The target is a secreted protein from Rhodobacterales, possibly a single domain of it: MPQFHRTAAAFLAAATIAAASPAIGFAGELAEGDQVIELQEWRQMTEGRTVHYSLAGRHWGREYFHADRDSATFVSADGDCVTAPWVYADGVFCFSYTGMDCFRHVRRGDMLLALPLGDGAEQVIERITTEPLSCEPPLSS

The starting binder is a nanobody, numbered sequentially along its chain: DVQLVESGGGLVQPGGSLRLSCAASESIPSDIVLAWYRQGPGEQRELVAVIRNPDIAMYADSVKGRFTISRDNAKNMVYLLMSNLRPEDTAVYYCNRFRYKPWGQGTQVTVSS

Every structure and every effect on binding described here is a computational prediction, not a measurement.

## Mutant 1: R99Y

R99Y likely disfavors complex formation, and strongly. In the template, the best design so far, CDR3 residue R99 lies against the target's A89 and V92 and forms a salt bridge with its D90, though it also approaches the like-charged target R104. Tyrosine replaces this flexible cation with a rigid, neutral ring. The mutant cannot be placed reliably on the target, leaving open whether charge or shape is responsible.

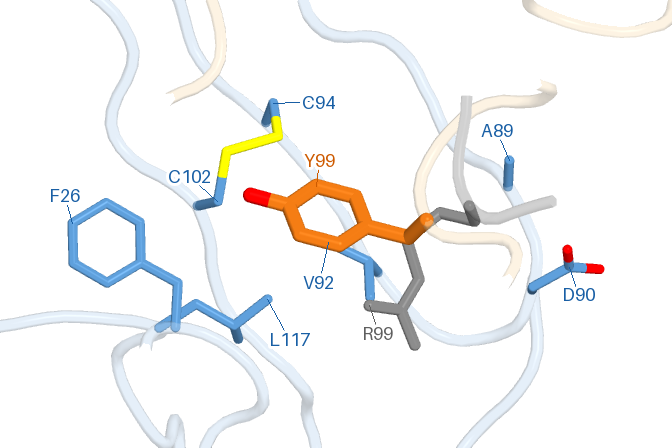
R99Y near target A89, D90 and V92, with the old side chain gray, the new one orange and target residues blue, as in all close-ups. Throughout, dashed lines are the polar contacts of just the one model drawn; only those that persist from model to model count as bonds in the text.

## Mutant 2: V33W

For V33W, predicted affinity falls far below the template's. V33, in CDR1, makes a small hydrophobic contact with V87 on a target strand. No dependable complex emerges with tryptophan, whose indole may be too large for the space.

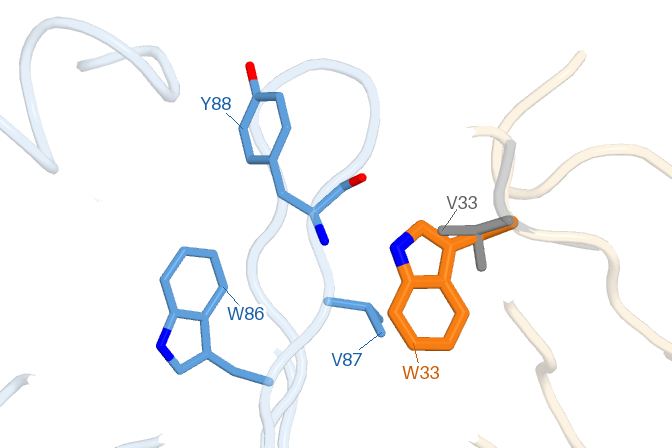
V33W overlaid on the template's pose, beside target W86, V87 and Y88.

## Mutant 3: F98I

Under the F98I change, interaction with the target is expected to be strongly disfavored. The CDR3 phenylalanine covers a nonpolar patch formed by target A89, V92 and C94. Isoleucine is also nonpolar, yet the mutant's binding mode is unresolved, suggesting that the ring's reach and flat face matter.

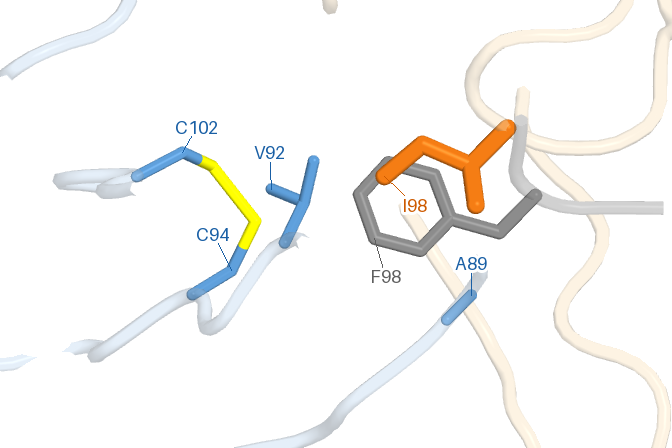
F98I with target A89, V92, C94 and C102.

## Mutant 4: M58G and Y59F

Together, M58G and Y59F likely impair complex formation severely. In CDR2, M58 spreads across target W86, V87, C94, F95, S96 and M100, while Y59 shares a main-chain hydrogen bond with target M100. Phenylalanine could in principle keep that bond, whereas glycine removes an entire packing side chain. M58G is thus the more plausible cause, but the changes are not separated and the mutant's placement is uncertain.

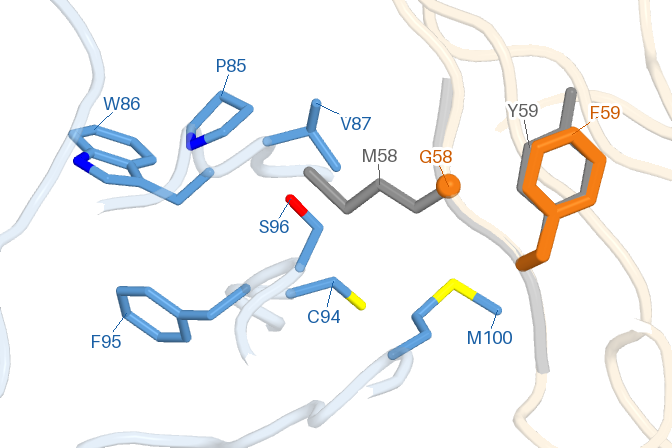
M58G and Y59F overlaid on the template's pose, with target W86, V87, C94 and M100.

## Mutant 5: V50I and F98R

With V50I and F98R, modelled affinity declines steeply, and no trustworthy complex is obtained. V50, in CDR2, touches target M100, and isoleucine enlarges it only modestly. Arginine at binder position 98 would bring a charge onto the nonpolar patch around target V92, probably the more disruptive change.

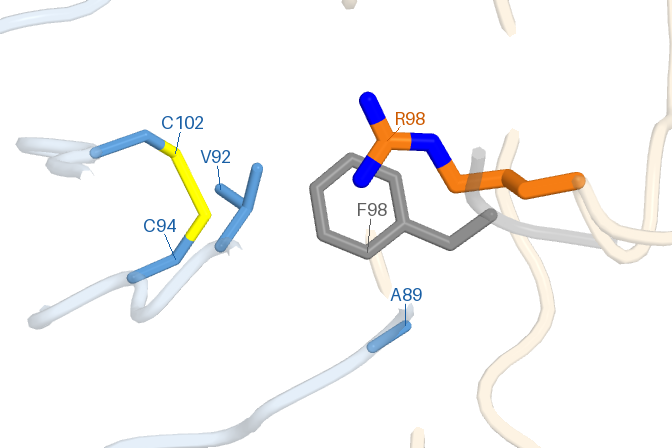
F98R overlaid on the template's pose, with target A89, V92 and C94.

## Mutant 6: R99T

Under R99T, interaction with the target is predicted to be essentially unaffected. Threonine trades the salt bridge with target D90 for a hydrogen bond and still touches target V92, although neither it nor the binder's F98 retains packing against target A89. The positive charge therefore appears dispensable, perhaps because proximity to target R104 offsets its benefit. The template is retained.

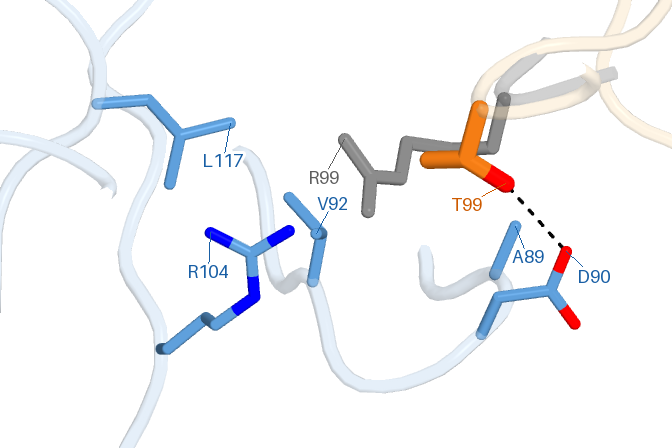
R99T with target D90, V92 and R104.

## Mutant 7: R52M

R52M likely disfavors complex formation by a wide margin. In CDR2, R52 pairs with target D70 and rests against target V87. Methionine could supply a similar nonpolar stem but no ion pair. The polar end of arginine may help orient this template, though the mutant gives no reliable structure to confirm it.

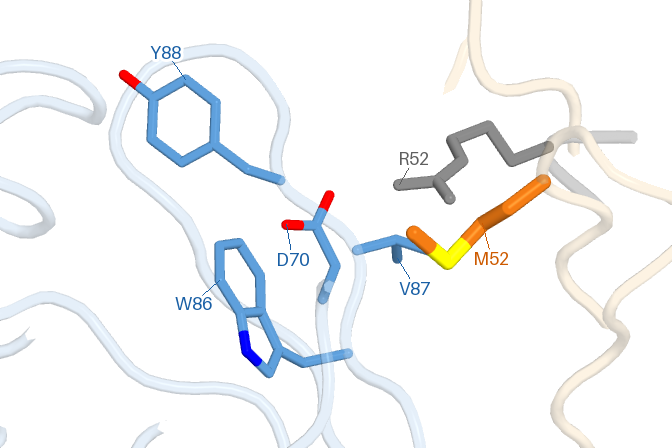
R52M overlaid on the template's pose, with target D70 and V87.

## Mutant 8: V33E and R99S

The affinity forecast for V33E with R99S is a large decline. Glutamate would put a carboxylate against the hydrophobic target V87, while serine gives up the salt bridge with target D90 and offers little packing surface. Since threonine is tolerated at binder position 99, suspicion falls on V33E, but the complex is too poorly defined to acquit serine.

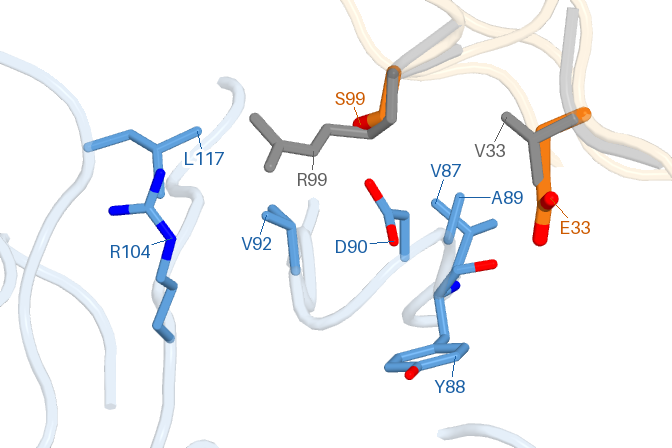
V33E and R99S overlaid on the template's pose, with target V87, A89 and D90.

## Mutant 9: R52I and R99Y

Under R52I and R99Y, interaction is predicted to be heavily disfavored. The binder loses its salt bridges to target D70 and D90, and no settled binding mode is found. R99Y alone is already very damaging in the predictions, so little can be learned here about isoleucine.

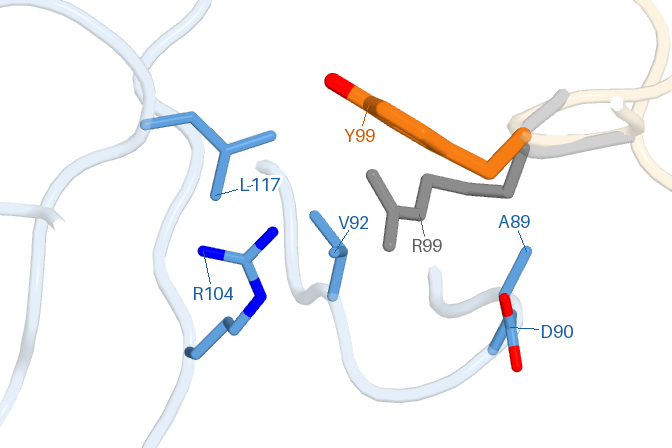
R99Y overlaid on the template's pose, with target D90, V92 and R104.

## Mutant 10: Y59L and R99F

Y59L with R99F likely disfavors complex formation, plainly though less drastically. L59 only grazes target G99 and M100, without the former main-chain hydrogen bond. The binder's F99 contacts target D90, V92 and L117, but cannot pair with the aspartate. The new hydrophobic contact with L117 seems insufficient to repay these polar losses.

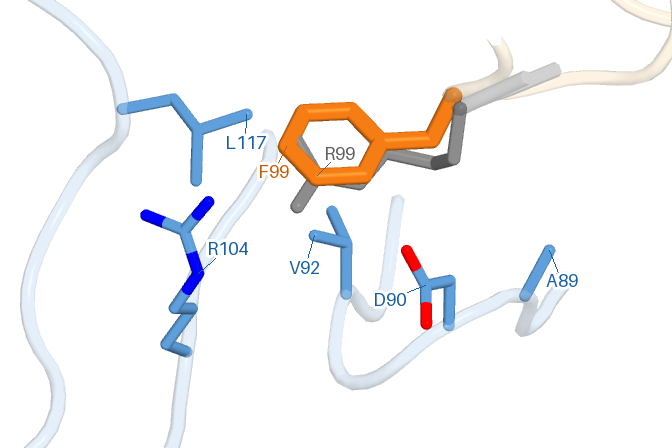
R99F with target D90, V92 and L117.

## Mutant 11: R99P

For R99P, predicted affinity clearly improves on the template. Proline keeps the packing against target A89, D90 and V92, while shedding both the salt bridge and the close approach to target R104. The binder shifts, bringing its Y100 against target D90, while its I56 and M58 lose contact with target P85 and F95, respectively. Proline's compact ring restricts the backbone and may hold CDR3 in a suitable shape. R99P is carried forward in the new template.

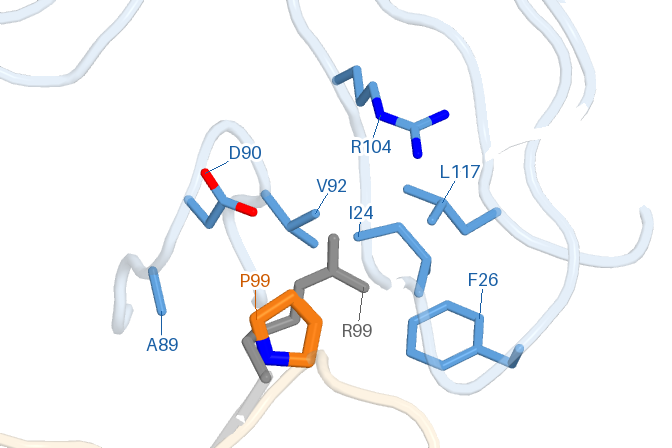
R99P with target A89, D90, V92 and R104.

## Mutant 12: Y59R and F98G

Under Y59R and F98G, interaction is expected to be sharply disfavored. In the current template, F98 reaches target F26 as well as A89, V92 and C94; glycine abandons this patch and merely brushes target D90. R59 loses the main-chain bond to target M100. The binder moves, and its M58 and P99 part from target P85 and A89, respectively. Both changes remove contacts, so either may contribute.

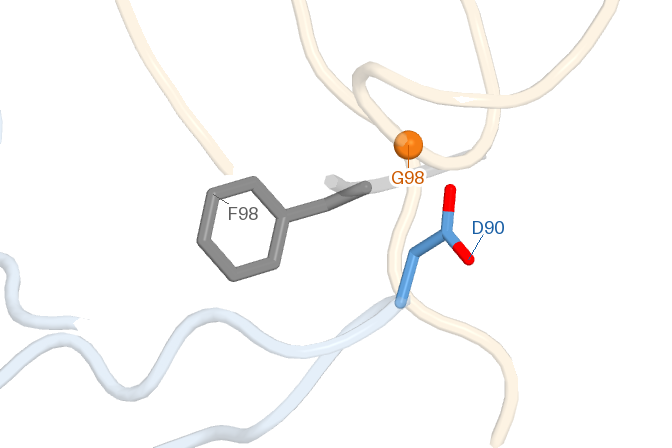
F98G near target D90, with the template binder overlaid on the mutant's pose.

## Mutant 13: F98Y

F98Y likely disfavors complex formation to a large degree. Tyrosine adds only a hydroxyl to the ring that sits against target F26, A89, V92 and C94, yet no credible arrangement results. The patch presumably lacks the room or the hydrogen-bonding partner that this group requires.

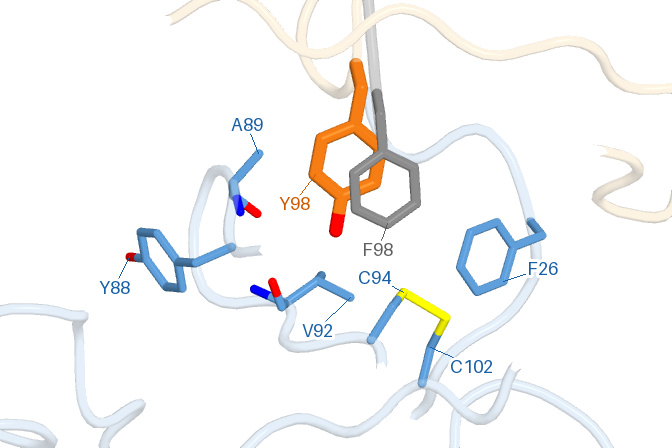
F98Y overlaid on the template's pose, with target F26, A89, V92 and C94.

## Mutant 14: M58P and Y59L

With M58P and Y59L, computed affinity drops markedly. Proline retains target P85, V87 and M100 but misses W86, C94 and S96, all reached by methionine. L59 makes a backbone hydrogen bond to target S96 in place of the bond to M100. The binder's V50 and D61 gain target V87 and T98, respectively, but its R52 approaches the like-charged target R43. Reduced coverage of the strands is a plausible cause, although neither change is isolated.

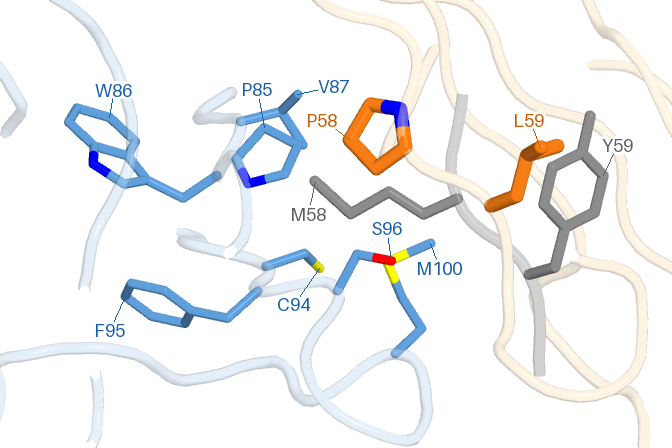
M58P and Y59L with target P85, W86, V87, C94, S96 and M100.

## Mutant 15: Y100G and K101T

Under Y100G and K101T, interaction is predicted to be plainly disfavored. The binder's Y100 both leans on target D90 and hydrogen-bonds to it, whereas glycine makes no persistent contact. T101 meets target A23 more fully than lysine does, but the binder's F98 loses target A89. This peripheral gain apparently fails to compensate for the weaker hold around D90.

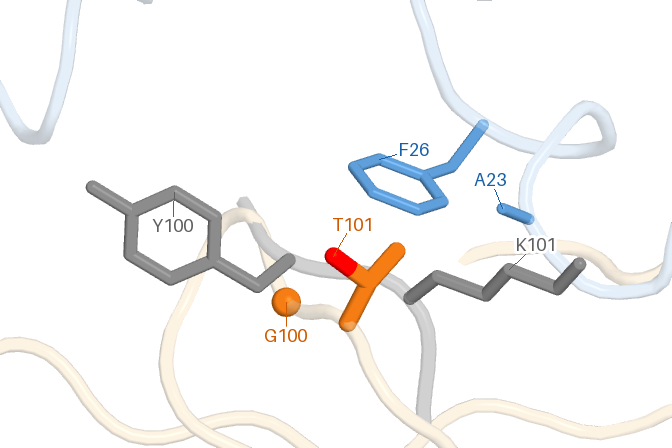
Y100G and K101T with target A23 and F26, the template binder overlaid on the mutant's pose.

## Mutant 16: V50I and I56L

V50I with I56L likely favors complex formation, by a clear margin. The longer I50 keeps target M100 and extends to C94. I56 only skims target V87, whereas leucine, branching farther from the backbone, settles against both P85 and V87. The binder's M58 loses target P85, and its R52 no longer pairs with target D70, so that salt bridge appears unnecessary in this setting. Fuller hydrophobic packing probably explains the gain, which belongs to the pair of changes. Both enter the template.

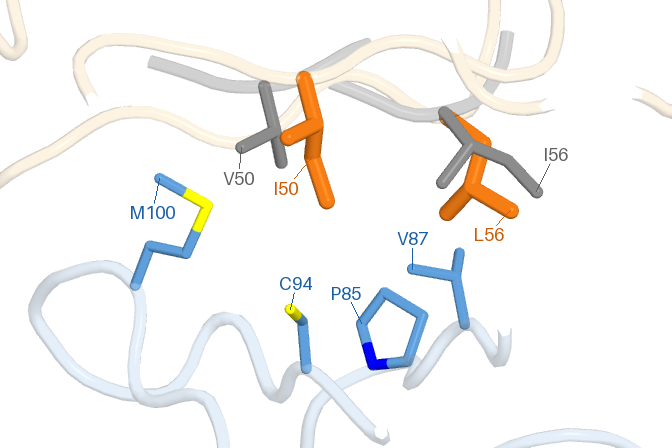
V50I and I56L with target P85, V87, C94 and M100.

## Mutant 17: I50L and P99F

For I50L with P99F, predicted affinity shows a large decline. L50 keeps target M100 but exchanges C94 for V87. The binder's F99 loses target A89 while reaching F26, R104 and L117, and its R52 regains the salt bridge with target D70. However, the binder's V33 loses target A89, and its Y100 loses both packing and hydrogen bonding to target D90. The bulky ring may disturb the CDR3 arrangement that proline supports, although I50L could share responsibility.

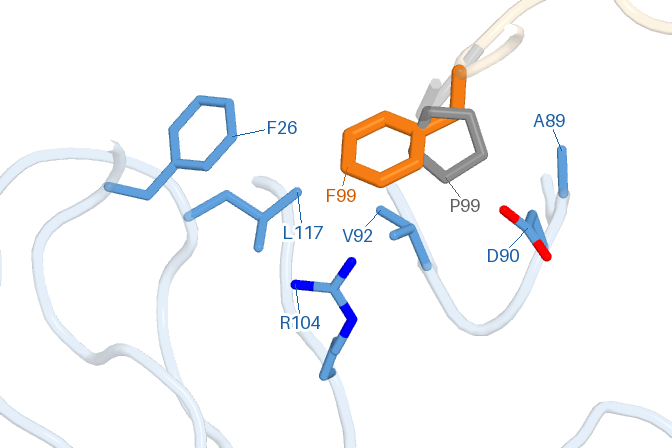
P99F with target F26, D90, V92, R104 and L117.

## The final design and the target's preferences

The best design overall is mutant 16, which carries V50I, I56L and R99P. It is predicted to bind far better than the starting nanobody, with a confidently modelled interface: DVQLVESGGGLVQPGGSLRLSCAASESIPSDIVLAWYRQGPGEQRELVAIIRNPDLAMYADSVKGRFTISRDNAKNMVYLLMSNLRPEDTAVYYCNRFPYKPWGQGTQVTVSS

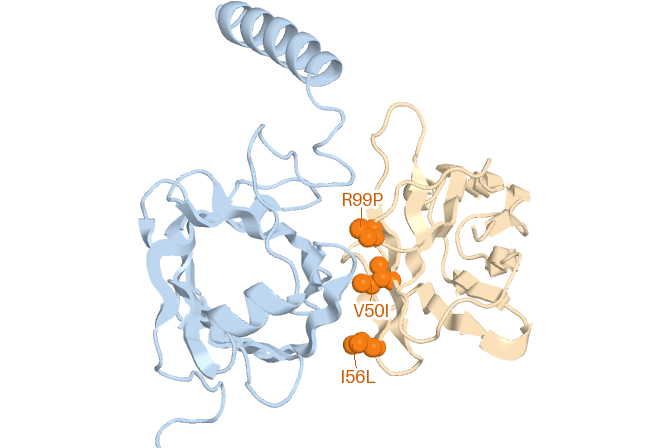
The final complex, with the target pale blue, the binder pale orange and side chains that differ from the start as orange spheres.

The predictions favor closely fitted nonpolar side chains over the target's strands. Binder F98 covers target A89, V92, C94 and L117, and every replacement tried fares poorly, including isoleucine and tyrosine as single changes. Binder M58 spans the surface from target W86 and V87 to C94 and M100, and mutants that shorten it also score badly, though always with a second change. Beside it, the preferred pair is I50, against target C94 and M100, and L56, against target P85 and V87. Binder position 33 appears to suit a small hydrophobic residue such as valine.

At the target's D90 loop, the predictions favor proline at binder position 99, with Y100 supplying the hydrogen bond. A positive charge is not needed at position 99, and every mutant with an aromatic residue there falls behind its template. Binder Y59 is best retained, since its main-chain bond to target M100 is absent from the leucine and arginine mutants. The unvaried framework also contributes: Y37 and L47 meet target F26 and M100, while Q44 and K64 hydrogen-bond to the backbones of target G25 and T98, respectively. R52 warrants caution, because replacing it is predicted to harm the starting design even though its salt bridge is absent from the final one.

The predictions thus argue against extra bulk at binder positions 33 and 99, polar or charged groups on the nonpolar strand surface, and loss of the side chains at binder positions 58, 98 and 100.